A binder for this site on the DUF2190 family protein from Moraxellaceae faced a problem of mixed chemistry. Acidic and basic side chains lay close together on strands and loops, with only modest nonpolar surface between them, so a charge that suited one target residue risked repelling its neighbor. All structures and binding effects described here were computed, not measured.

The target sequence was: MANTTKSAIVAVTMLAMSELIGNRFVSAKGKQATADDPIFGIVPVDAKQGESVAVEILGVGIVESGGAIERGDKVGSDAQGCAVKSETGQFIALSSASGANEPVKVLLR

The starting binder, a nanobody numbered sequentially along its chain, was: DVQLQESGGGLVQAGGSLRLSCAASGSFSDYSKSGWWRQAPGKEREFVARISSSGSTYLADSVKGRFTISIDSAENTLALQMNRLKPEDTAVYYCFAWGSDAYWGQGTQVTVSS

The two are predicted to dock like this:
């Protein structure tokens, strides 16, 4: 008997193609995401180039903010892979940040 | 559930040193990031330093070369060694940890007199 399920974190393994800083966005190229990158997911821990790393792709993740964000904002990546408010952002902020370098919960889908 | 308590703040003369400590009810090895923020009167909070569970560190440019962050696994404490302190380092310093959610301590005052 199937029950209705809540969102859960799903992670996939990716080869780090550069140094990755944890709690930031990563691109499908295996590099820290930049402002124009399609975002693959969130890397939850630091990784060195050449390491295999689990990348969170579905559910709720914590991302370092790059600026002020309000709950409900669309968010994407800045130049360093941090979450910023963006009208074209892929994700929805589930919490607020008053400025940069704060944790923000984002919905990955 | 995670409770964080800072200690080691106080008054120090410019050029001096202080070491801040943060105790946690959980293990620092279980947090993806732990670190320190500060807030001076009338200013926005400012990131100071963080350390990952793997030991990688990242410090704000304003404190690089003067501050060092570390985890003592045996004592389960997070430390911030602050050297060559300047009056602009005066602030309340907050310990933080990112686990299943984001947690903050209550803060400890650091005052650097000229």
């Amino acid at each position: 008997m199937a029950n209705t399920t809540k969102s859960a974190i799903v992670a996939v393994t990716m080869l780090a193609m550069s140094e990755l800083i944890g709690n930031r966005f990563v691109s499908a190229k295996g590099k820290q995401a930049t402002a124009d990158d399609p975002i693959f997911g969130i890397v939850p821990v630091d990784a060195k180039q050449g390491e295999s790393v689990a990348v969170e792709i579905l559910g709720v993740g914590i991302v370092e903010s790059g600026g002020a964000i309000e709950r409900g904002d669309k968010v994407g990546s800045d130049a360093q892979g941090c979450a910023v408010k963006s009208e074209t952002g892929q994700f929805i902020a589930l919490s607020s940040a008053s400025g940069a370098n704060e944790p923000v919960k984002v919905l990955l889908r | 559930d995670v409770q964080l308590q800072e200690s080691g703040g106080g008054l120090v003369q410019a050029g001096g040193s202080l070491r801040l400590s943060c105790a946690a009810s959980g293990s620092f090895s279980d947090y993806s990031k732990s670190g320190w923020w500060r807030q001076a009167p009338g200013k926005e909070r400012e990131f100071v330093a963080r350390i990952s569970s793997s030991g990688s560190t990242y410090l704000a440019d304003s404190v690089k070369g003067r501050f060092t962050i570390s985890i003592d696994s045996a004592e389960n404490t997070l430390a911030l060694q602050m050297n060559r302190l300047k009056p602009e380092d005066t602030a309340v310093y907050y310990c933080f940890a990112w686990g299943s959610d984001a947690y903050w301590g209550q803060g400890t005052q650091v005052t650097v007199s000229s």

In the starting model, the binder's CDR3 laid W98 across target N23, I62, E64, E102 and P103, and paired D101 with target K105. From CDR1, S32 hydrogen-bonded to target N23 and K33 to the backbone of target G22. From CDR2, R50 formed a salt bridge with target E64, while S52 and S56 hydrogen-bonded to target D46. Each candidate made one swap in the baseline, the best design up to that point.

Within the binder, the K33N swap in CDR1 did not appreciably alter predicted affinity. Asparagine gave up lysine's backbone bond to target G22 and its packing on G22 and N23, but hydrogen-bonded to N23, while binder S32 gained a bond to the backbone of target P44. The exchanges appeared to cancel, and the baseline stayed.

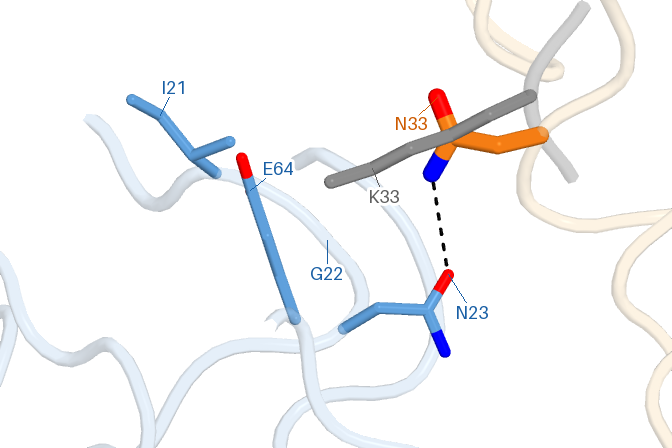
K33N beside target I21, G22, N23 and E64, with the old side chain gray, the new one orange and target residues blue. In every panel, a dashed line is a polar contact in that particular model; the text follows the consensus of the predictions, so the two can differ.

The sequence containing S56K, in CDR2, was predicted to bind about as tightly as the baseline. A hydrogen bond to target D46 gave way to a salt bridge with target E19, while binder W37 lost its packing on target N101 and binder W98 on target I62. Those losses may have offset the new charge pair, and the swap was not kept.

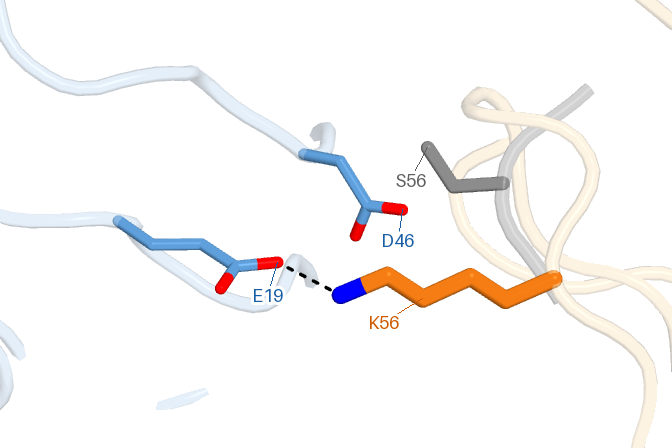
S56K with target E19 and D46.

The modeled complex suggested that D101W, in CDR3, loosened binding. Aspartate had formed a salt bridge with target K105, which a bulky, neutral indole could not reproduce. The candidate had no reliable pose, so lost charge and added bulk could not be told apart as causes.

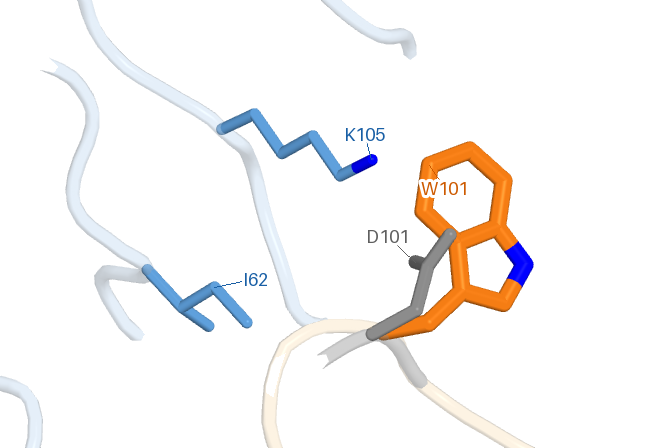
D101W laid onto the earlier design's pose, with target I62 and K105.

W98M, also in CDR3, probably left the binder holding the target less tightly. Tryptophan had spanned target I62 and P103 and the polar residues around them, and the methionine candidate could not be placed with confidence. A narrow, flexible chain was presumably a poor substitute for a broad ring, even though it was hydrophobic.

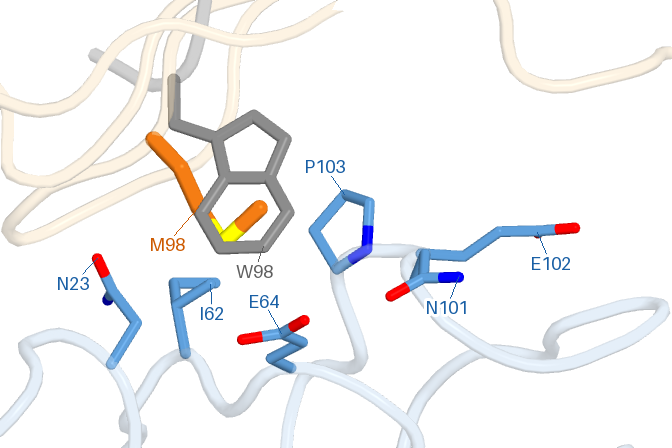
W98M with target N23, I62, E64, N101, E102 and P103.

With W98N, the predicted interaction was undermined. A small amide might have seemed compatible with target N23, E64 and E102, but no dependable pose emerged. Tryptophan likely served by covering this patch, and the baseline retained it.

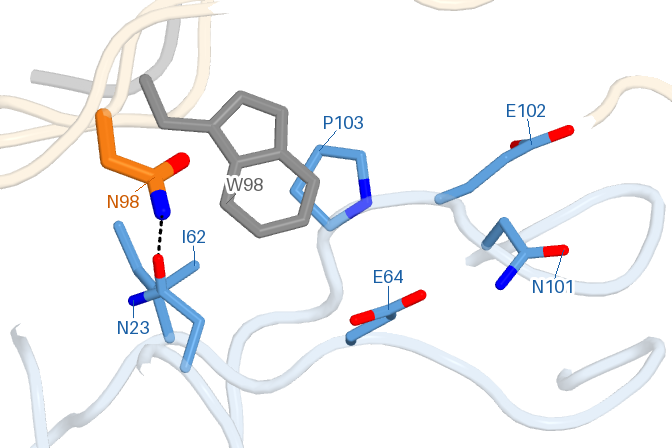
W98N with target N23, I62, E64, N101, E102 and P103.

The G99A swap in CDR3 left computed affinity about where it was. Glycine and alanine both only grazed target I62, although binder W37 lost its packing on target N101. The added methyl group seemed tolerated without finding anything useful to do, and it was not carried forward.

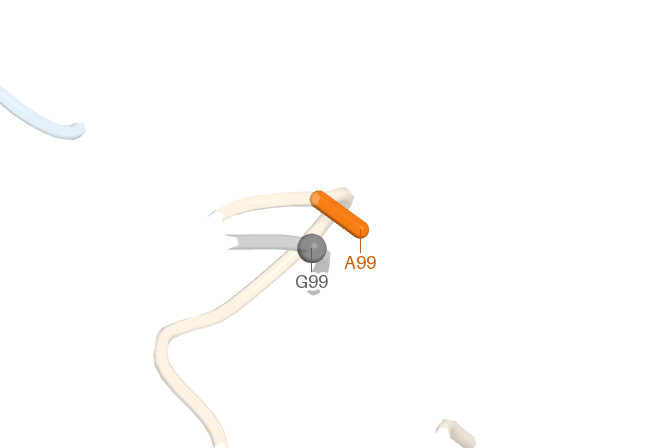
G99A, with no target residue close enough to be drawn.

The sequence containing K33R, in CDR1, was predicted to bind far more tightly. Arginine kept the hydrogen bond to the backbone of target G22 and, in place of lysine's packing on G22 and N23, lay against target E64 and formed a salt bridge with it. Its longer reach and flat guanidinium group, rich in hydrogen-bond donors, plausibly let it serve both partners at once. That evidently outweighed coming close to the positive target R24. This candidate became the baseline.

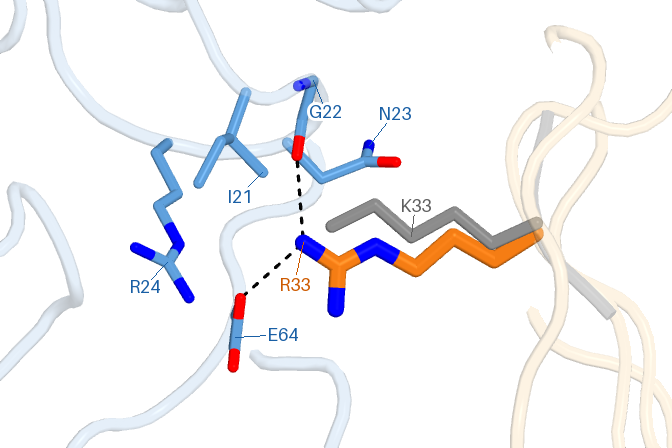
K33R with target I21, G22, N23, R24 and E64.

Modeling suggested that R33Y loosened binding greatly against this new baseline. Tyrosine was large and could donate a hydrogen bond, but had no charge to offer target E64, and the candidate found no trustworthy pose. Size alone apparently could not replace arginine's pairing with E64 and the G22 backbone.

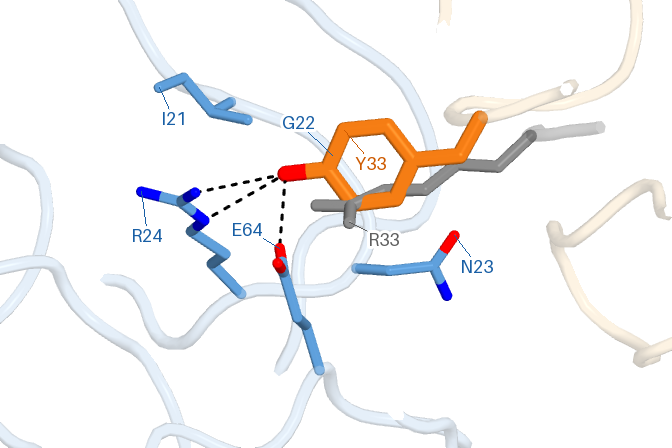
R33Y with target I21, G22, N23, R24 and E64.

D101I probably left the binder attached far less tightly. The swap put a branched hydrocarbon where the carboxylate had met target K105, and the pose became uncertain. Since isoleucine was much smaller than the tryptophan tried earlier, the missing charge looked the likelier common cause.

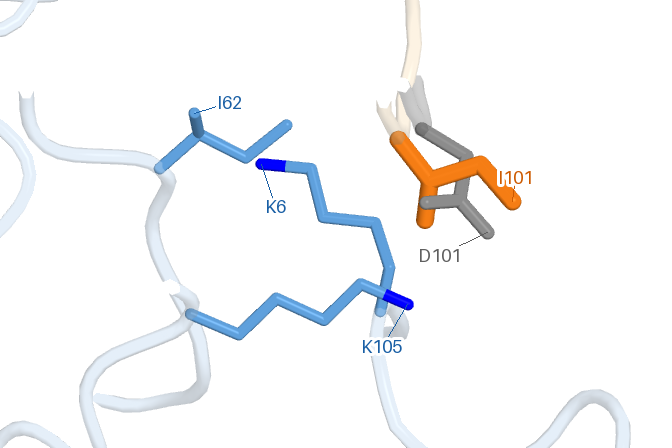
D101I laid onto the earlier design's pose, with target K6, I62 and K105.

Owing to W98F, the modeled interaction was severely weakened. Phenylalanine preserved aromatic character, yet no convincing pose replaced the one in which tryptophan reached from target N23 to P103. The patch seemed to need the larger area or particular shape of the indole.

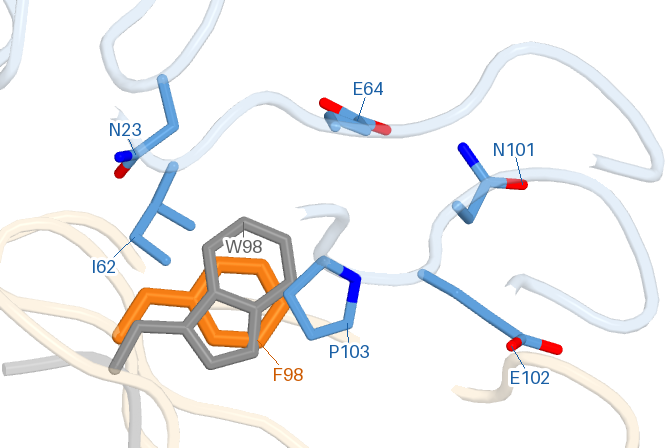
W98F with target N23, I62, E64, N101, E102 and P103.

Within CDR3, the S100D swap increased predicted affinity. Serine and aspartate each merely brushed target I62, so the contacts did not explain the gain. The acid may have felt a loose attraction to nearby target K6 or steadied the loop, but neither was established. It joined R33 in the baseline.

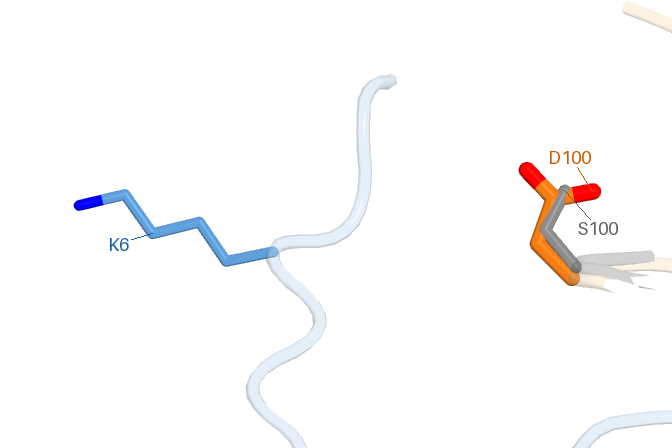
S100D with target K6.

The sequence containing D101Y was predicted to bind far more loosely. Here the model did show a replacement contact, with tyrosine resting against target K105 where aspartate had formed a salt bridge. Together with the tryptophan and isoleucine results, this suggested that K105 needed an opposite charge and that packing against it was not enough.

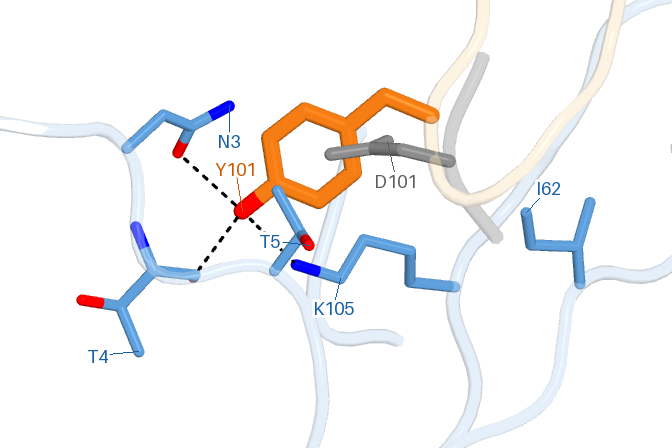
D101Y with target N3, T4, T5, I62 and K105.

The modeled complex indicated that D100G loosened binding. Aspartate's faint touch on target I62 disappeared, and glycine made no lasting contact. So marginal a contact hardly accounted for the drop, which may instead have reflected lost charge or a more flexible CDR3.

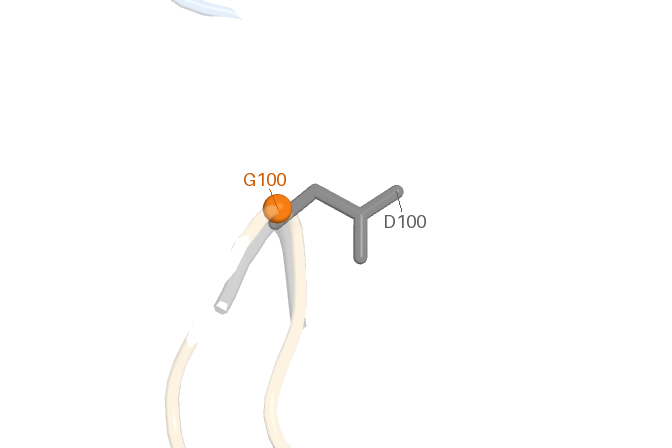
D100G, with no target residue close enough to be drawn.

D100P probably left the binder holding on much less tightly. Proline skimmed target I62 just as aspartate had, while binder W37 lost its packing on target N101. Besides removing the charge, proline restricted the backbone and removed its NH, which might have disturbed the loop between W98 and D101. Aspartate stayed.

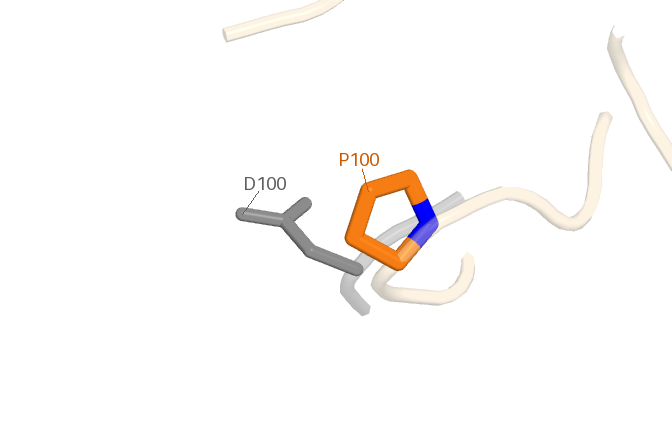
D100P, with no target residue close enough to be drawn.

With S32H in CDR1, the computed interaction was weakened. Serine's hydrogen bond to target N23 was lost, and histidine settled against target P44 and V45 instead. The new nonpolar contact apparently did not repay the loss of a well-placed hydroxyl.

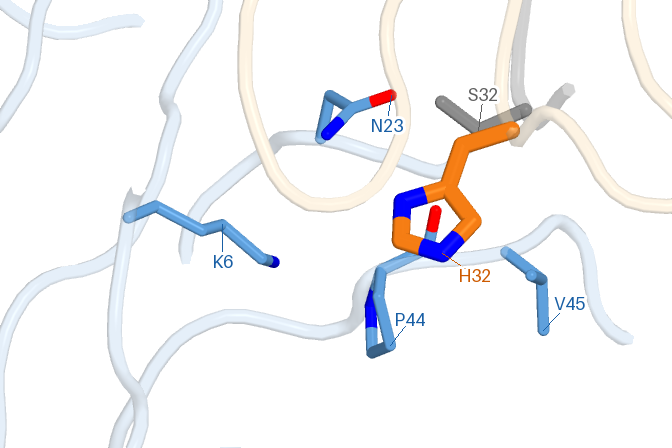
S32H with target K6, N23, P44 and V45.

The S32A swap sharply decreased predicted affinity. Alanine removed only the hydroxyl, leaving glancing contact with target N23 and P44 in place of the hydrogen bond. This pointed more directly to the bond's importance, and suggested that histidine's packing had cushioned the same loss. The baseline kept serine.

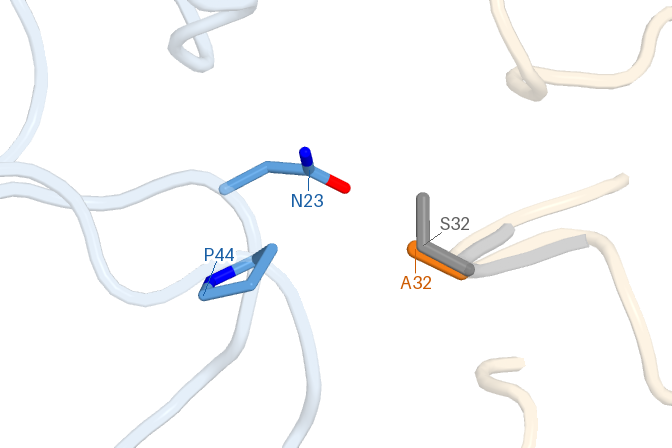
S32A with target N23 and P44.

The sequence containing W98Q was expected to bind far more loosely. Glutamine offered more reach than asparagine but no ring to cover target I62 and P103, and its pose was again unresolved. Polar, aliphatic and smaller aromatic replacements had all fallen short, consistent with a need for tryptophan's broad face.

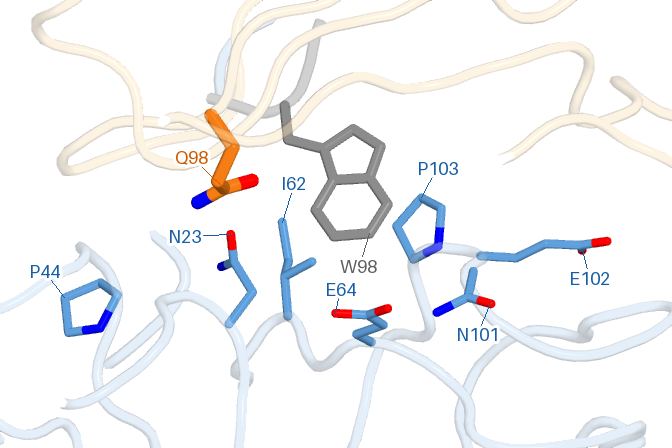
W98Q with target N23, P44, I62, E64, N101, E102 and P103.

The model suggested that S52G, in CDR2, did not materially change binding. Glycine lost the hydrogen bond to target D46 and hardly reached that residue. However, binder S53 gained packing on target V45 and hydrogen bonds with D46 involving the backbones of both. The neighbor seemed to compensate, and the baseline was left as it was.

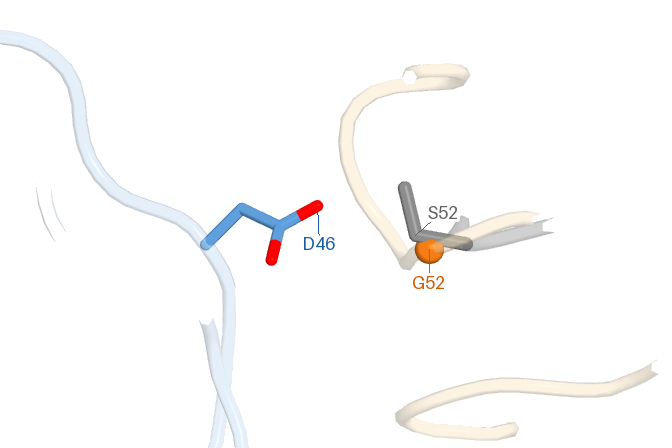
S52G with target D46.

R33S probably left the binder gripping the target far less tightly. Serine only just reached target N23, forfeiting both the G22 backbone bond and the E64 salt bridge. Binder Y58 gained packing on target I21, but binder W98 lost its own on target I62. Unlike the earlier asparagine, serine appeared too short to secure any hydrogen bond here, and arginine was retained.

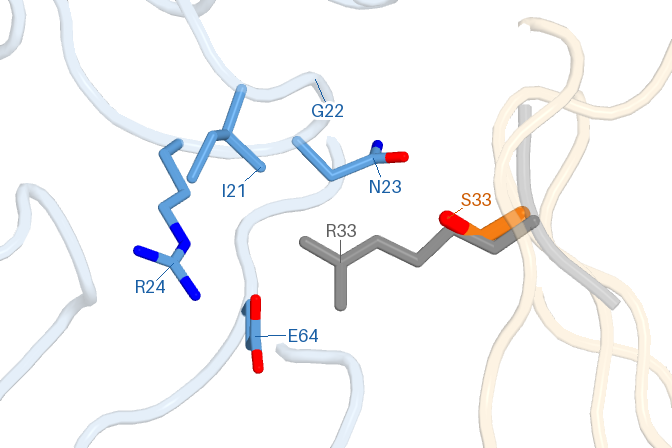
R33S with target I21, G22, N23, R24 and E64.

The best design overall carried K33R and S100D. It was predicted to bind far better than the starting nanobody, and its interface was modeled with confidence.

Its sequence was: DVQLQESGGGLVQAGGSLRLSCAASGSFSDYSRSGWWRQAPGKEREFVARISSSGSTYLADSVKGRFTISIDSAENTLALQMNRLKPEDTAVYYCFAWGDDAYWGQGTQVTVSS

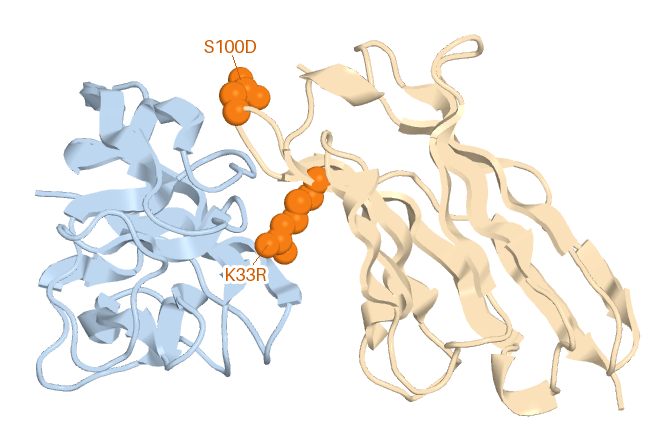
The whole final complex, with the target pale blue, the binder pale orange and the side chains that differ from the start as orange spheres.

Taken together, the predictions favored a broad aromatic surface flanked by well-matched polar groups. Binder W98 supplied that surface over target N23, I62, E64, E102 and P103, and no replacement tried, even phenylalanine, preserved a reliable pose. Position 33 was best served by arginine, bridging the target's G22 backbone and E64 despite nearby R24. Position 101 favored an acid opposite target K105, and position 32 a small hydroxyl for target N23. Aspartate was also preferred at position 100, for reasons the contacts left open. Binder R50 paired with target E64, W37 and F47 packed on target N101, and A102 on target P103, but these positions were never varied.

The predictions were more forgiving at binder positions 52, 56 and 99, where the swaps tried made little difference. Target D46 in particular could be served by different CDR2 serines, with S52 and S54 doing so in the best design. What the predictions argued against was shrinking W98, giving up the charge of R33, trading the salt bridge of D101 or the hydrogen bond of S32 for nonpolar contact, and putting glycine or especially proline at position 100.